# Reshaping a minibinder against bacterial single-stranded DNA-binding protein

The surface this binder covers on bacterial single-stranded DNA-binding protein is mostly β-strand, bordered by loops, with hydrophobic and aromatic side chains set among charged ones. The binder, an 89-residue protein with three helices, lies across it.

Target sequence: MSRIIIRKAIAQQRSVKGKNGTTYNFNEQNAALEKDGEDFPHPFRVRLADGQAPYPAGDYAVAPASFEIGQFGDLVIGRRLQLVPIMPAANPAAPK

Starting binder sequence: SIREQLKRRFRAAEKRLERFIKAKDKIGPDDDPAMVKEVVELIEEQKDTVKEVRKNLGGEEIVIFIYLNELNNILSDIAKILDVPDDNQ

Every structure here, and every verdict on whether binding rises, falls or holds, is computed rather than measured. Each variant is made from the current lead, the best design so far, and ranked against it.

## E45D and F65L

Binder E45 forms a salt bridge with target R45, while binder F65 rests against target S66, F67, I77 and L81. The predicted effect of E45D and F65L on target engagement is negligible, so the starting design remains the current lead. D45 keeps the salt bridge, but L65 reaches only target I77. The contacts don't explain why the lost packing costs so little.

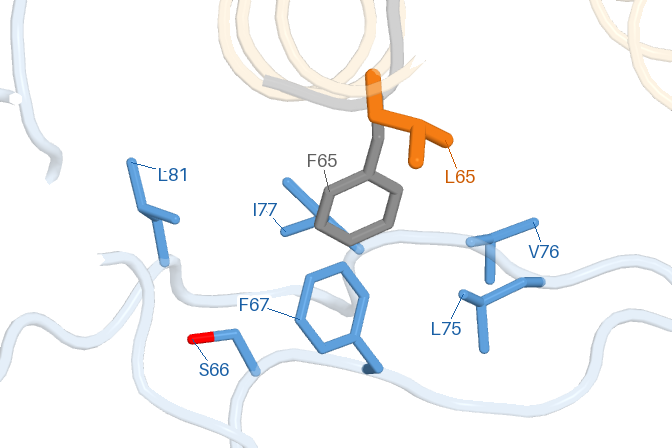
F65L near target S66, F67, I77 and L81, with the old side chain in gray, the new one in orange and target residues in blue. These views use one predicted model apiece and draw its polar contacts as dashes; a bond that most other predictions lack is treated as absent in the text.

## Y67F and E70G

On helix 3, binder Y67 touches target L33 and hydrogen-bonds to H42, and binder E70 meets target F44 and the R45 backbone. With Y67F and E70G, the modelled grip stays about as it was, and neither is kept. F67 retains the ring's packing, while G70 makes no lasting contact. The lost hydrogen bonds appear dispensable here.

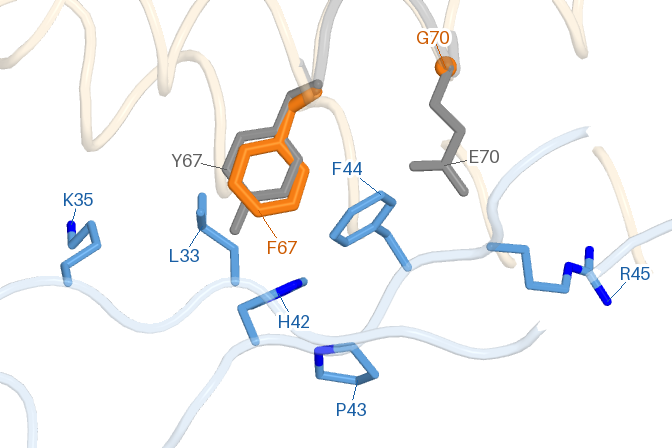
Y67F and E70G near target L33, H42, F44 and R45.

## E60F

E60F replaces a binder loop glutamate that hydrogen-bonds to target S2. The prediction suggests essentially unchanged binding, and the current lead stands. The phenylalanine finds no steady partner, and the original bond probably contributes little.

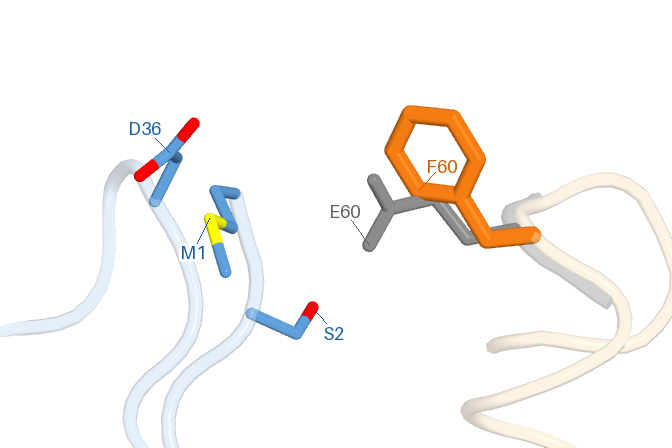
E60F near target M1, S2 and D36.

## L68E

Binder L68, on helix 3, leans on target I77. Swap in L68E and the variant is expected to bind much like the current lead, which stays. The glutamate loses that contact, suggesting it is peripheral.

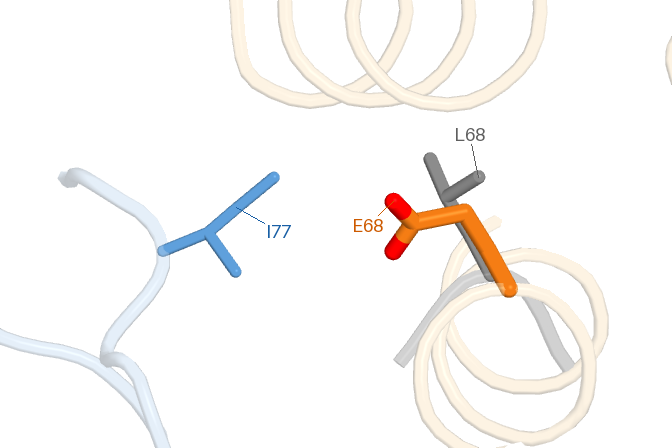
L68E beside target I77.

## D31I and K80L

Binder D31, in a loop, pairs with target K19, and binder K80, on helix 3, lies against target Y24 and bonds to it through the backbone. Should D31I and K80L be adopted, the target is predicted to be held about equally tightly, so both are set aside. I31 touches target K19, and L80 touches target Y24 and F26. Nonpolar packing may roughly repay the lost polar bonds.

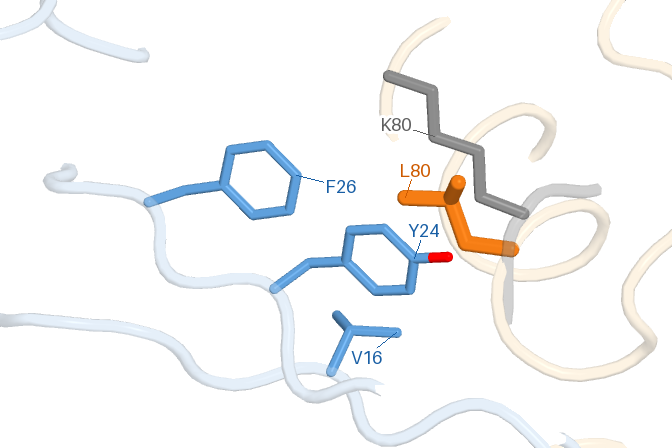
K80L near target V16, Y24 and F26.

## E52Y and N56D

On helix 2, binder E52 forms a salt bridge with target K35 and touches H42, while binder N56 only grazes that lysine. With E52Y and N56D, computed engagement improves, and this variant becomes the current lead.

Y52 lies against target E38 and H42 and hydrogen-bonds to that glutamate, while D56 takes over the salt bridge. The pair plausibly adds aromatic packing without leaving the lysine unpartnered, though this variant cannot divide the credit.

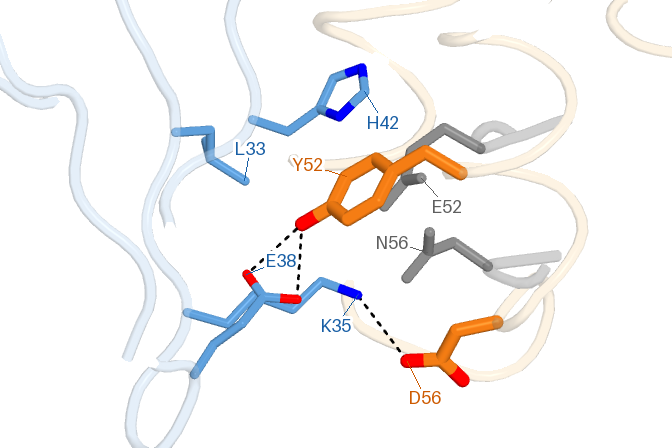
E52Y and N56D near target K35, E38 and H42.

## Y52I and D56Y

Y52I and D56Y replace the ring against target E38 and H42 and the charge paired with target K35. The predicted grip loosens, so Y52 and D56 stay. I52 scarcely reaches target H42, while Y56 touches target K35 and hydrogen-bonds to target E38. A tyrosine one turn along the helix apparently cannot make up for what the pair gives away.

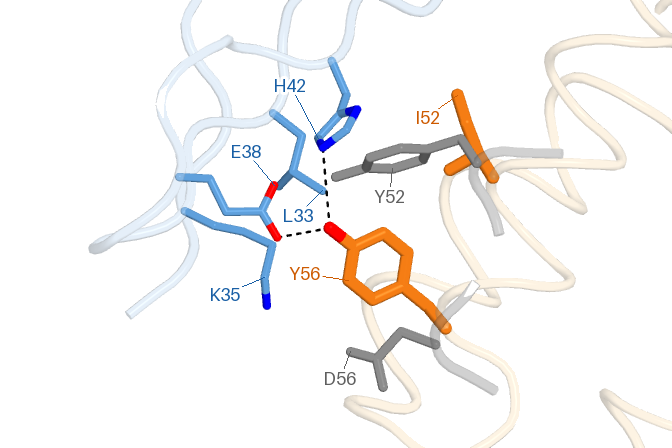
Y52I and D56Y near target K35, E38 and H42.

## E70Y

E70Y changes the helix 3 glutamate that touches target F44 and bonds to the R45 backbone. The calculation suggests better binding, and Y70 joins the current lead.

The tyrosine lies against both target F44 and R45 and hydrogen-bonds to the arginine. A broad ring suits a phenylalanine neighbor and arginine's long side chain, so added packing is the likely gain. It would also explain why glycine was tolerated earlier: glutamate may have made little use of this site.

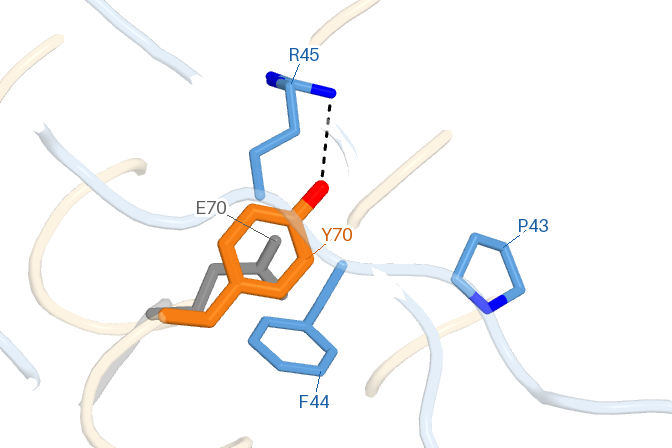
E70Y near target P43, F44 and R45.

## Q5F and L42F

Binder Q5, on helix 1, touches target D74, and binder L42, on helix 2, brushes target R14 and R45. Swap in Q5F and L42F and predicted binding ends up level with the current lead, so neither carries forward. F5 meets target L75 and I77, and F42 meets target R14. Why this new packing brings no gain is unclear.

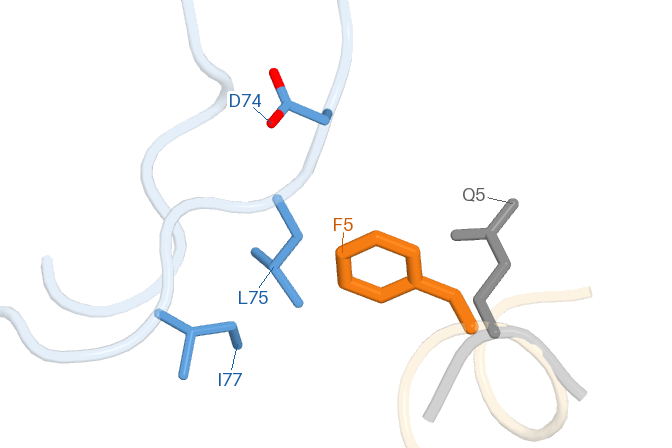
Q5F near target D74, L75 and I77.

## A12R

Binder A12, on helix 1, has no lasting contact with the target. Should A12R be adopted, the modelled hold would be about the same, and the alanine stays. Arginine finds no partner either, as one would expect outside the interface.

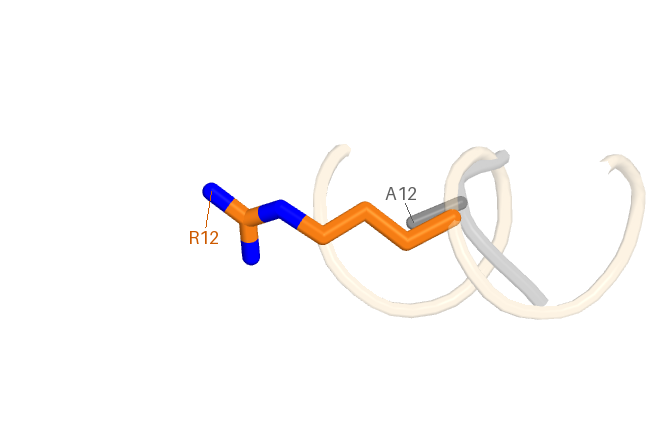
A12R, with no target residue close enough to draw.

## Y70Q

Y70Q removes the binder ring lying against target F44 and R45. Predicted engagement is reduced, and Y70 is retained. Glutamine touches target F44 and bonds to the R45 backbone, just as glutamate did. Since a neutral side chain also falls short, tyrosine's advantage probably goes beyond removing a negative charge.

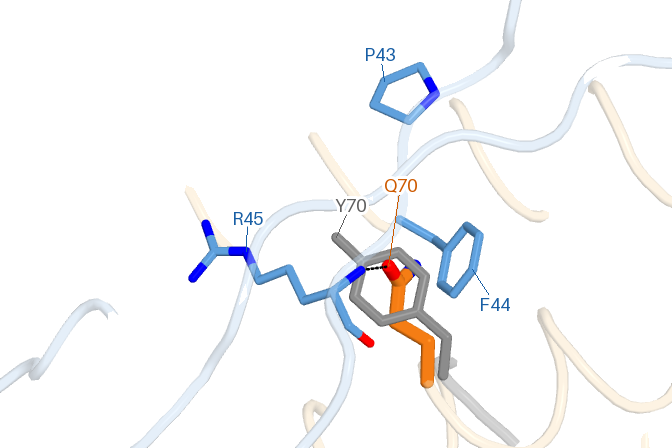
Y70Q near target P43, F44 and R45.

## I62V

Binder I62, early in helix 3, sits against target V62 and F67. Trimming it with I62V leaves the computed grip about as it was, and the current lead is unchanged. The new valine keeps only the contact with target V62, which appears sufficient.

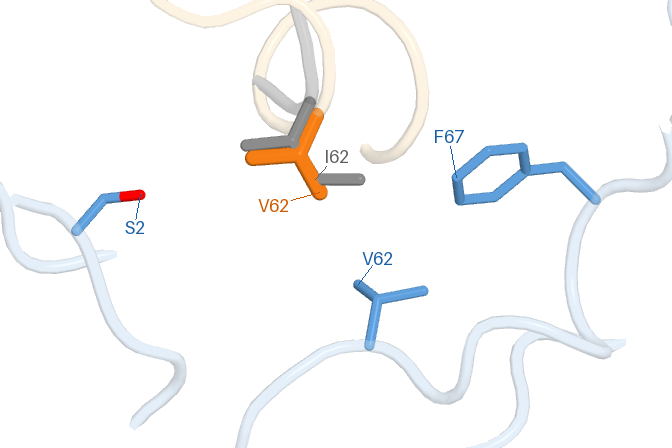
Binder I62V near target S2, V62 and F67.

## Y70A and K80F

Y70A takes the ring away from target F44 and R45, while K80F replaces the lysine alongside target Y24. Modelling suggests poorer binding, and both are dropped. A70 hardly reaches target R45, whereas F80 preserves the lysine's packing and backbone bond. Neither substitution is isolated here, but the result for Y70Q makes the missing tyrosine the likelier cause.

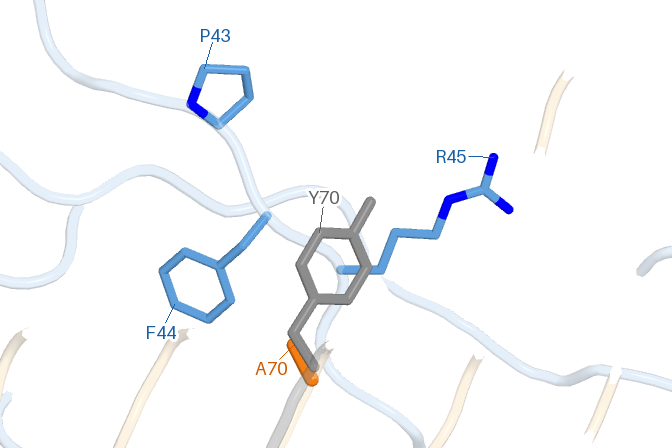
Y70A near target P43, F44 and R45.

## D48E and D56Q

On helix 2, binder D48 skims target H42, and binder D56 pairs with target K35. Swap in D48E and D56Q and the variant is predicted to match the current lead, which stays. E48 remains at the edge of contact, and Q56 hydrogen-bonds to the lysine, suggesting that position 56 needs no charge.

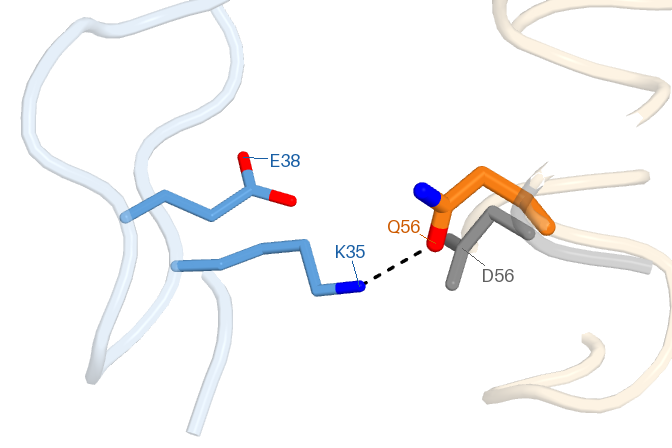
D56Q near target K35 and E38.

## R9H and Y67F

Binder R9, on helix 1, forms a salt bridge with target D74, bonds to the L75 backbone and touches V76. Binder Y67 nestles among target L33, H42 and F44, bonding to the H42 backbone. Should R9H and Y67F be adopted, the expected hold is about equally tight, so neither is kept.

H9 retains its backbone bond and touches target I77, while F67 keeps the tyrosine's packing partners. Again, the hydroxyl at position 67 looks optional.

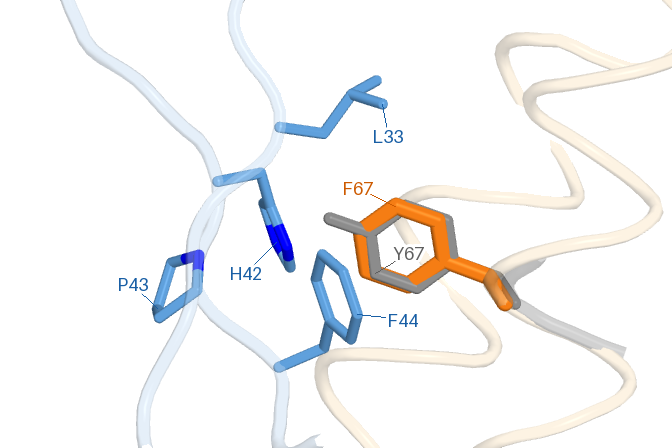
Y67F near target L33, H42 and F44.

## D56W and D77W

Binder D56 pairs with target K35. Binder D77, on helix 3, touches target F26 and pairs with R47, but sits near the like charge of target E28. With D56W and D77W, computed engagement is comparable, and the current lead holds.

W56 covers target K35 and E38, hydrogen-bonding to the latter, and W77 spreads over target Y24, N25 and F26. Broader packing and relief of repulsion may offset the lost salt bridges.

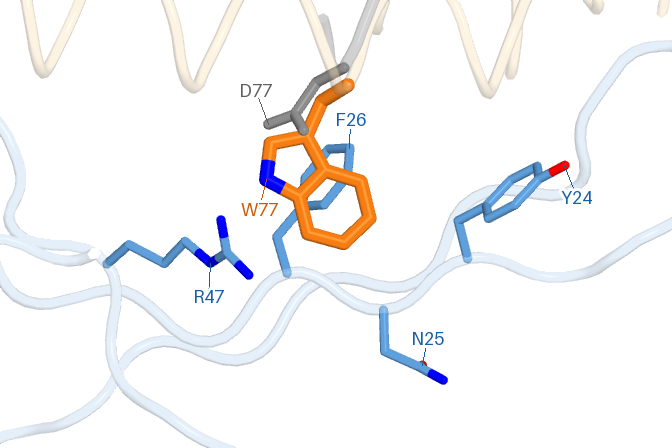
D77W near target Y24, N25, F26 and R47.

## I27L and D56N

Binder I27 lies in a loop with no steady target partner, and binder D56 still pairs with target K35. Altering the binder with I27L and D56N tightens its predicted grip, and both enter the current lead.

L27 just brushes target K19, and N56, the starting residue restored, hydrogen-bonds to target K35. Nearby, binder D48 gains a hydrogen bond to target H42, and binder Y52 gains packing against target E38. Helix 2 may be seated better, but neither substitution can be credited alone.

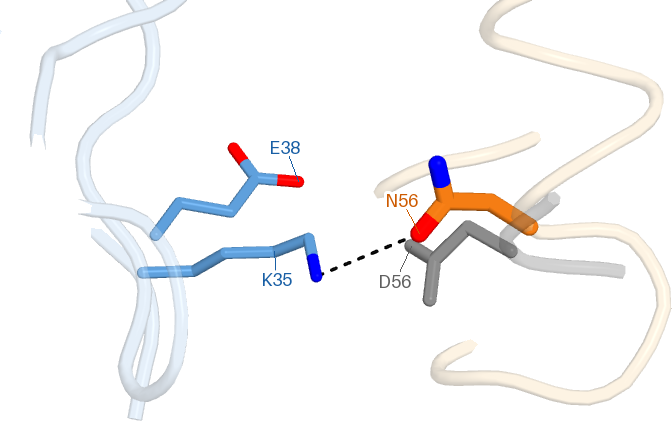
D56N near target K35 and E38.

## I81N

I81N replaces an isoleucine at the end of helix 3 that rests on target V16 and F26 and shares a backbone hydrogen bond with K19. The prediction points to poorer binding, so I81 stays. Asparagine only grazes target V16, K17 and K19, and binder K80 loses its backbone bond to target Y24. A polar amide probably cannot anchor the helix on this hydrophobic patch.

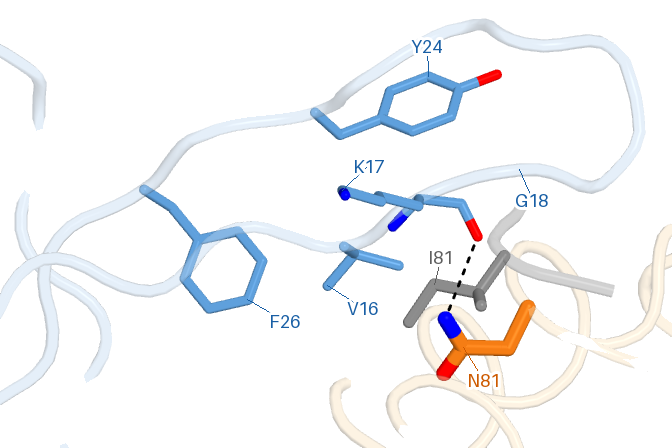
I81N near target V16, K17, Y24 and F26.

## Y67W

Binder Y67 sits among target L33, H42 and F44 and bonds to the H42 backbone. Swap in Y67W and the result is predicted to be a far weaker binder, so the tyrosine remains.

Tryptophan touches the same residues without that bond, but phenylalanine also lacked it and was tolerated. Bulk is the likelier problem. Binder D48 loses its bond to target H42 and binder Y52 loses hold of target E38, as if the larger ring displaced its neighbors.

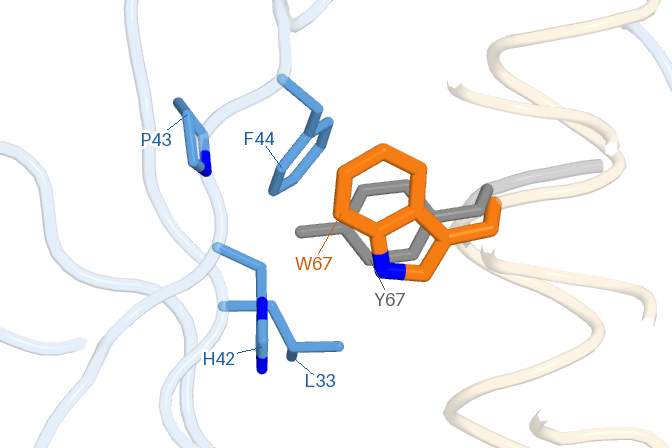
Y67W near target L33, H42 and F44.

## The resulting design

The best design overall comes from the I27L and D56N variant. It differs from the start by I27L, E52Y and E70Y, ranks far above it, and has a confidently predicted interface.

Final binder sequence: SIREQLKRRFRAAEKRLERFIKAKDKLGPDDDPAMVKEVVELIEEQKDTVKYVRKNLGGEEIVIFIYLNYLNNILSDIAKILDVPDDNQ

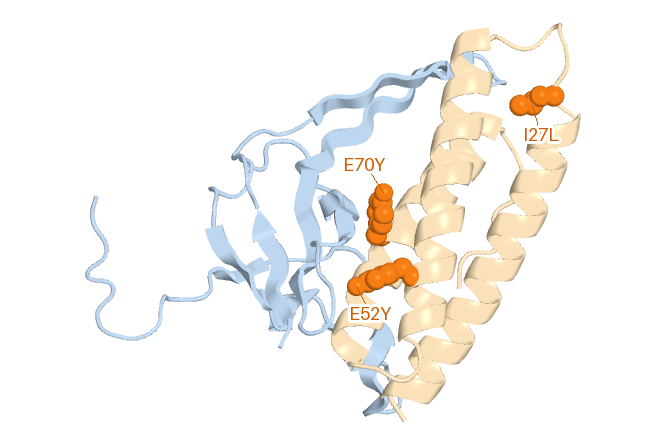
The final complex, with the target in pale blue, the binder in pale orange and the side chains that differ from the start as orange spheres.

## What this target wants from a binder

Helix 3 carries most of the interface. There the predictions favor tyrosine at binder position 70 against target F44 and R45, tyrosine or phenylalanine at 67 among target L33, H42 and F44, and a hydrophobic side chain such as isoleucine at 81 over target V16 and F26.

On helix 2, they favor tyrosine at 52 against target E38 and H42, with a partner for target K35 at 56 that need not be charged, although these positions were only changed in paired substitutions. Binder positions 12, 60, 62 and 68 each tolerate the substitution tried, and extra aromatic contacts elsewhere bring no automatic gain.

The predictions argue against shrinking Y70, putting a polar residue like asparagine at 81, combining Y52I with D56Y and, most strongly, enlarging position 67 to tryptophan.